The target is single-stranded DNA-binding protein from Neisseria.

Target sequence: MPYLNRIEVMGNLGKDPELRYLANQTPVTTISLAYTEKWRDKATNEPRERIEWFTVVLYGKQAETVCRYMKKGDCLWVAGKMQSRRYGHHGVEKTVYEIIAGEMQIIHTKQQGETAAGLDYL

Starting nanobody sequence: EVQLVESGGGLVQPGRSLTLSCAASGFTFRVSIMGWYRQAPGKQRELVALIDNGDAAYADSVKGRFTISRDNAKNSIYLQMNSLRPEDTALYYCAKRRPPEEATEEDDAEYWGQGTQVTVSS

Backbone model:
């Protein structure tokens, strides 16, 4: 039976990533990516904007890399699968949707304002 | 040091209302998923309500009567309990919940408060 589940998103981090560990010591981070569409309204010629937020879960070395090199506002490309899950406990539940990253690429990072002394001579 | 401090419990007559409060410290509150649990004598602790950002879910037994809310400026969550019944008598706990990628049925919350007693009796 053929099937396909693939999503690609390029967007900006909504917050600084934080590294966490599962019980089996697998690194994990959950990030929010803002996908922004911009256009001009045909009738009014006003600039228009729509932002869609995606929750992305990264595991292993990808999680470590994102947490090491990226901050809020930095741009990341991800590809993976869209996954839903029930979240809650004993009849108090909601459905959440997440992108489970298989591939990623850091597109842009903002340079942090720290003198060269910050390497070893802060 | 994560701290969760509940207040607002007491003895009330059936049909009355009560508001519980929980003050939180020691973690990034605004991005955390929070919950109210209760434990009646001789029964297992049960999740009553959870809040994820502004999105809430409730146990069927309290739906329409209880409302969970949060105030990020005060690092607090609340439980408004209306139309109280004797069956609502329990020790009520505030909890910081594990995020969806970490939670299991047996281990769904990271930190617990000490609890506040609610007794609904004539």

Every structure and every effect on binding described here is a computed prediction, not a measurement.

Relative to the starting sequence, which serves as the first working design, Asp108Tyr makes the nanobody a poorer predicted binder. Asp108, in the binder's CDR3 loop, rests against target His89. An aromatic ring could in principle stack on a histidine, but the variant cannot be placed reliably on the target, so its contacts offer no explanation. Asp108 stays.

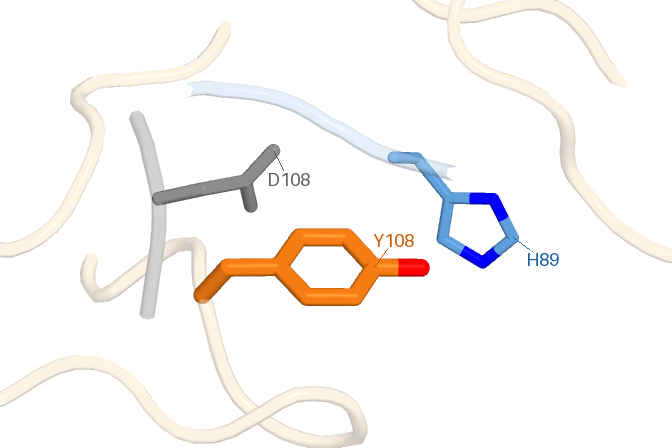
Asp108Tyr is shown beside target His89, with the old side chain in gray, the new one in orange and the target in blue. Each close-up shows one of several predicted models, with close polar atoms joined by dashes; the text goes by what most predictions agree on, which may be fewer bonds.

Arg97Met, also in CDR3, is predicted to bind less well than the working design. The arginine hydrogen-bonds to target Tyr87 and to the backbone of target Gly88, against which it also packs. The variant yields no dependable complex, but methionine lacks both the charge and the hydrogen-bond donors of arginine, a plausible reason for the loss.

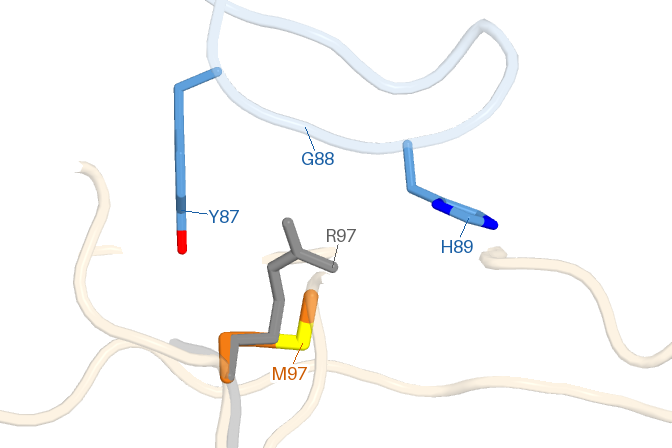
Arg97Met is laid onto the earlier design's pose, near target Tyr87, Gly88 and His89.

For Ala57Arg, in CDR2, the computed outcome is looser binding than the working design. The alanine only grazes target Val92 and Glu93. Arginine might seem a natural partner for that glutamate, but no trustworthy arrangement emerges. Its bulk, or its charge near target Lys94, may be unwelcome.

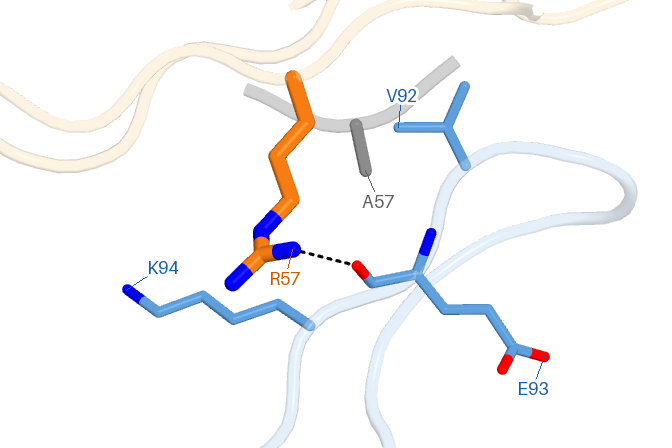
Ala57Arg appears with target Val92, Glu93 and Lys94.

The Arg97His design looks like a step backward in the predictions. Its position on the target is unresolved. Histidine can form hydrogen bonds, but it is shorter than arginine and mostly uncharged, so it may be a poor stand-in beside target Tyr87 and Gly88.

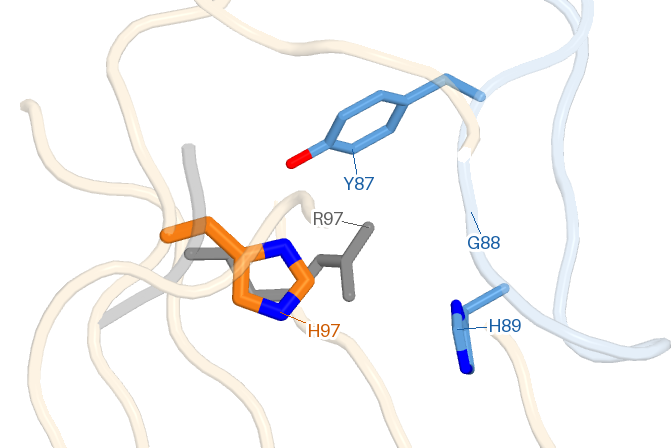
Arg97His is overlaid on the earlier design's pose, with target Tyr87, Gly88 and His89.

The binder with Ala57Ile is predicted to underperform the working design. A larger hydrophobic group might have built on alanine's slight contact with target Val92, yet the model settles on no clear complex. With both arginine and isoleucine disfavored, size looks a likelier problem than charge. The starting sequence remains the working design.

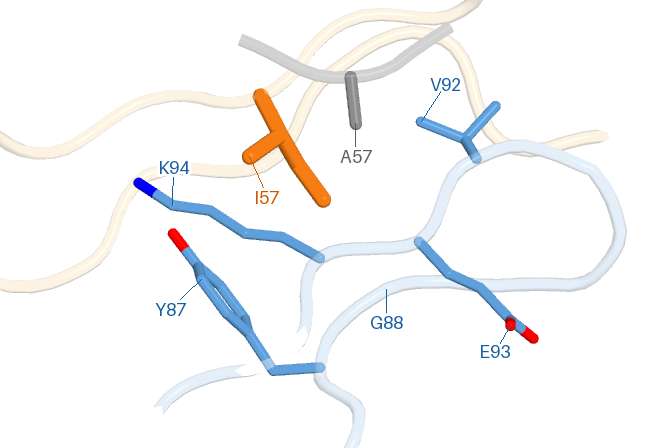
Ala57Ile is drawn among target Tyr87, Gly88, Val92, Glu93 and Lys94.

Relative to the working design, Glu101Ser in CDR3 makes the nanobody a better predicted binder. The glutamate forms a salt bridge with target Arg20 and a hydrogen bond with target Thr30, but it also sits near the negative charge of target Glu98. Serine instead packs against target Val57 and makes a backbone hydrogen bond with Glu98. Elsewhere, binder Pro99 meets target Thr30, while binder Asp108 leaves target His89. Relieving repulsion may be worth more here than keeping a salt bridge. Glu101Ser is carried forward.

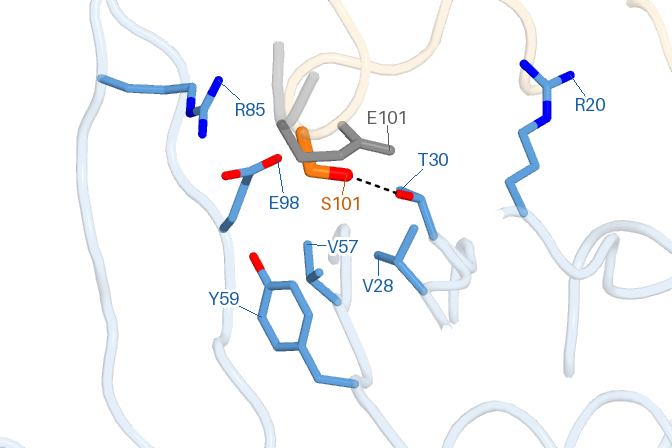
Glu101Ser is shown with nearby target residues, including Arg20, Thr30, Val57 and Glu98.

Ser101Trp is expected to give a poorer binder than the new working design. Serine fits against target Val57 and Glu98, whereas the tryptophan variant has no reliable placement. The site probably lacks room for so large a ring, and Ser101 stays.

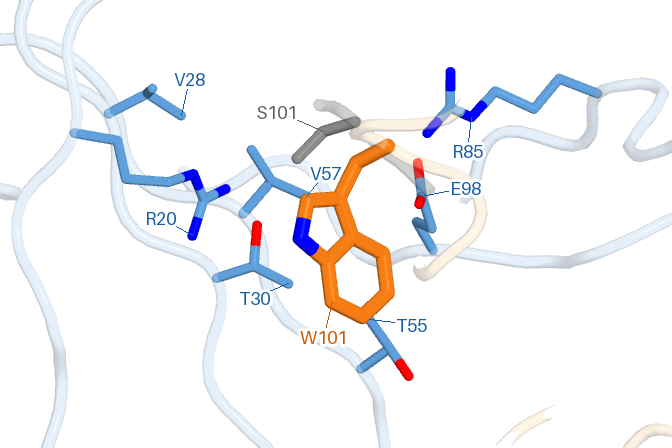
Ser101Trp is shown with nearby target residues, including Arg20, Thr30, Val57 and Glu98.

For Val31Phe, in CDR1, the computed outcome is much tighter binding than the working design. Valine and phenylalanine touch the same target residues: Gly14, Lys15, Ser32 and Trp53. The broad ring presumably covers this patch more fully, suiting both the tryptophan and the hydrocarbon stem of the lysine. Packing also appears farther away, between binder Ala57 and target Val92 and Glu93, and between binder Pro100 and target Glu98. Val31Phe joins the working design.

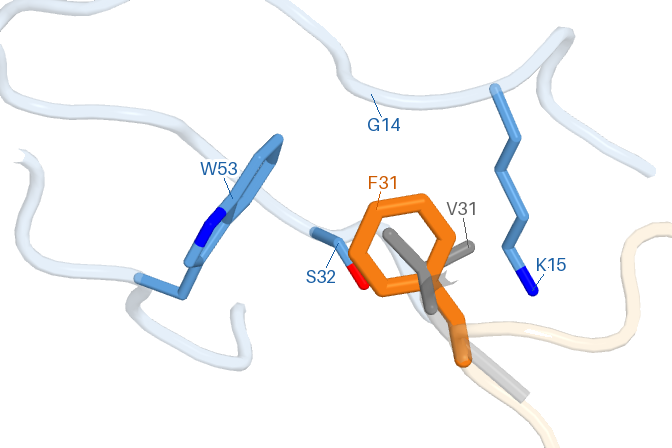
Val31Phe appears with target Gly14, Lys15, Ser32 and Trp53.

The Leu50Phe substitution in CDR2 looks like an improvement in predicted binding. Leucine lies against target Val92 and Lys94; phenylalanine keeps these contacts and extends to target Tyr87, Gly88 and Glu93. Binder Leu47 gains packing with target His89, and binder Ser101 and Glu105 gain hydrogen bonds to target Thr30 and His90, respectively. In exchange, binder Asp52 loses its packing and salt bridge with target Lys94, and binder Ala57 eases away from target Glu93. Wider coverage of the target's strands may help outweigh these losses. Leu50Phe is kept.

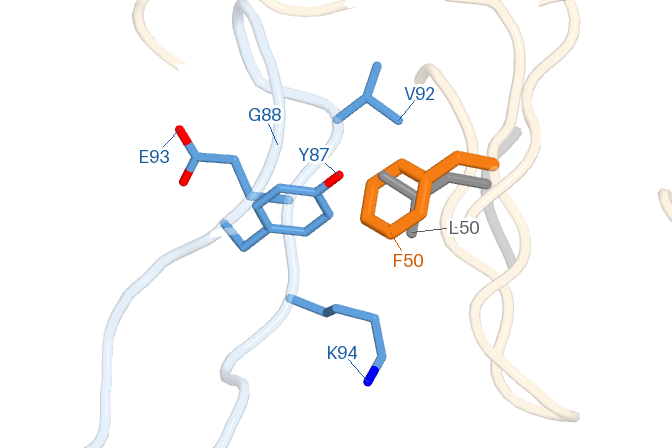
Leu50Phe is drawn with target Tyr87, Gly88, Val92, Glu93 and Lys94.

The binder with Pro100Asn is predicted to fall far short of the working design. This CDR3 proline nestles against target Arg85, Tyr87, Val96 and Glu98, and with asparagine no convincing complex forms. A flexible, polar residue probably gives up both the ring's nonpolar packing and its restraint on the loop. Pro100 stays.

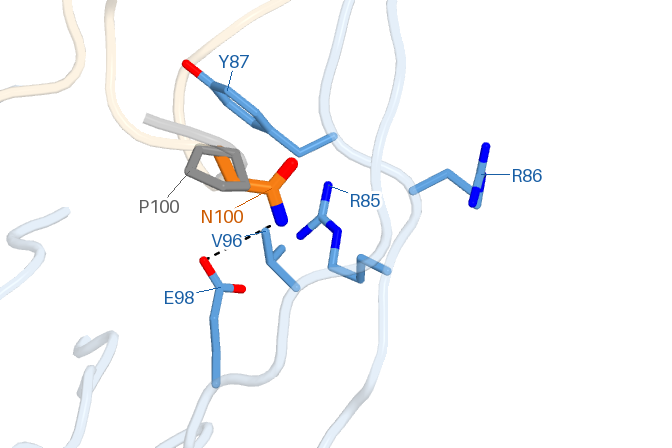
Pro100Asn appears with target Arg85, Arg86, Tyr87, Val96 and Glu98.

Relative to the working design, Glu105Ala in CDR3 makes an equivalent predicted binder. The backbone hydrogen bond to target His89 survives, as it needs no particular side chain. The hydrogen bond to target His90 disappears, but so does a like charge near target Glu93, and these effects may cancel. The working design keeps Glu105.

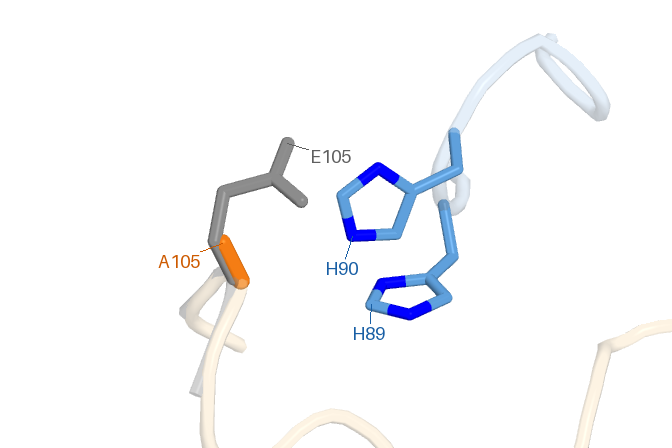
Glu105Ala is shown beside target His89 and His90.

Thr28Asp, in CDR1, is predicted to be on par with the working design. Both side chains lean on target Lys15, and the new negative charge forms no salt bridge with it. Binder Glu105 picks up packing against target His90, without evident benefit. Opposite charges side by side do not guarantee a gain, and Thr28 is retained.

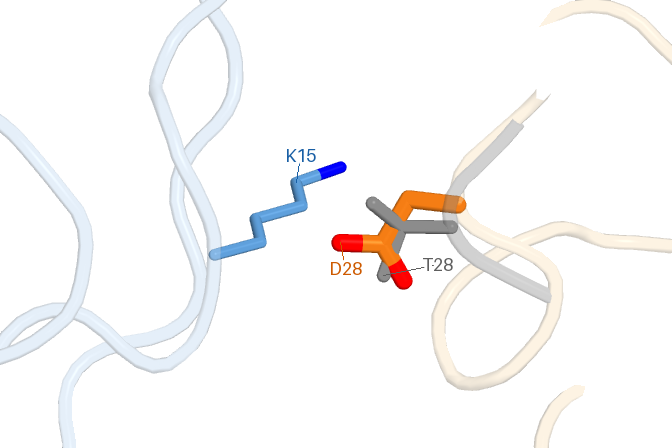
Thr28Asp is shown beside target Lys15.

For Arg97Lys, computed binding is about level with the working design. Lysine packs against target Tyr87 in place of arginine's hydrogen bonds to Tyr87 and Gly88. Binder Pro100 also loses contact with target Glu98, and binder Glu105 loses its hydrogen bond to target His90. Since methionine and histidine fare worse, albeit in an earlier background, a long, positively charged side chain may matter more than those particular bonds. Arg97 stays.

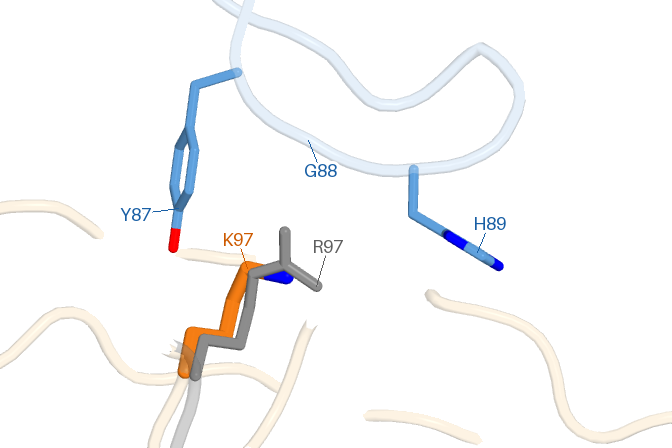
Arg97Lys is drawn with target Tyr87, Gly88 and His89.

The Pro99Ile design looks like a large step backward in predicted binding. In the working design, this CDR3 proline only brushes target Thr30 and Tyr87. Isoleucine packs more fully against Thr30, and binder Arg98 no longer sits near the like charge of target Arg20. However, binder Pro100 and Glu102 lose their packing against target Glu98 and Val28, respectively. These changes hardly explain so large a drop; the proline may chiefly serve to shape the loop. It is retained.

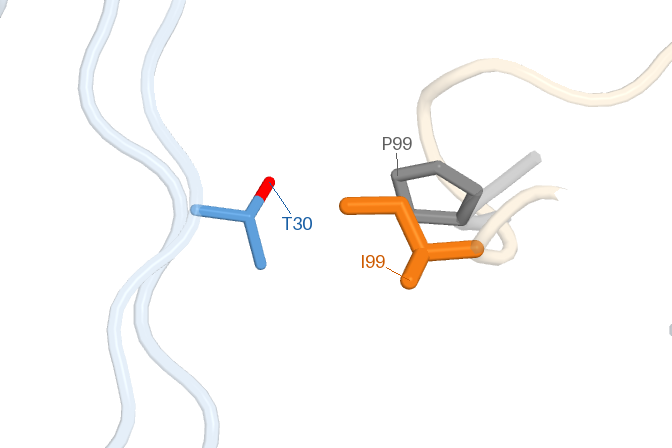
Pro99Ile appears next to target Thr30.

The binder with Ala57Phe is predicted to underperform the working design by a wide margin. Where alanine skims target Val92 and Glu93, the ring presses on target Lys94. Binder Asp52 regains its salt bridge to that lysine, binder Ala103 meets target Tyr87, and binder Asp108 hydrogen-bonds to target His89. Meanwhile, binder Phe50, Asp55 and Pro100 lose packing against target Gly88, Lys94 and Glu98, respectively. Together with the arginine and isoleucine results, this suggests that bulk here disturbs a better arrangement. Ala57 stays.

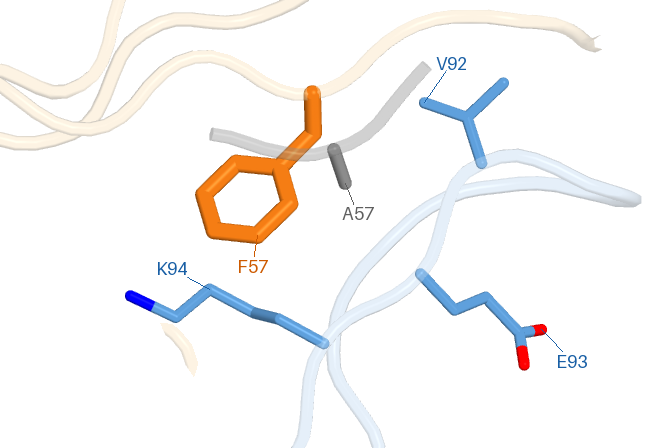
Ala57Phe is shown with target Val92, Glu93 and Lys94.

The best design overall carries Val31Phe, Leu50Phe and Glu101Ser. It is predicted to bind far better than the starting nanobody, and its interface is modelled with confidence.

Final sequence: EVQLVESGGGLVQPGRSLTLSCAASGFTFRFSIMGWYRQAPGKQRELVAFIDNGDAAYADSVKGRFTISRDNAKNSIYLQMNSLRPEDTALYYCAKRRPPSEATEEDDAEYWGQGTQVTVSS

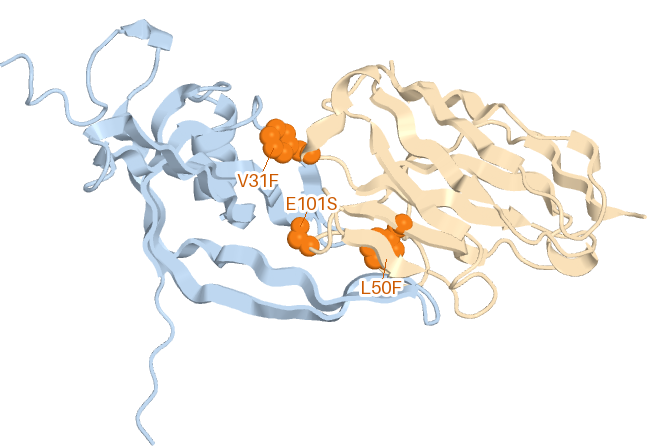
The whole final complex shows the target in pale blue and the binder in pale orange, with side chains that differ from the start as orange spheres.

For this target, the predictions favor aromatic rings at binder positions 31 and 50, where smaller hydrophobic residues already make contact. Phe31 covers the patch around target Trp53, and Phe50 spans the strands bearing target Tyr87 and Val92. At binder position 101 they favor a small, uncharged polar residue, which fits by target Thr30 and Val57 without repelling Glu98.

Elsewhere in the binder's CDR3, they favor keeping Pro99, probably for loop shape, and Pro100, which packs around target Tyr87 and Val96. Binder position 97 does best with a long, positive side chain, either arginine or lysine. Binder Glu102 and Glu110 form salt bridges with target Arg20 in the final model, though no substitution tests their worth. Binder positions 28 and 105 tolerate the substitutions tried.

The changes to avoid in the binder, by these predictions, are enlarging Ala57, placing tryptophan at 101 or tyrosine at 108, removing the charge at 97, and replacing Pro99 or Pro100. Added bulk appears to help where it extends existing hydrophobic packing, and to hurt where a small residue leaves room for its neighbors to fit.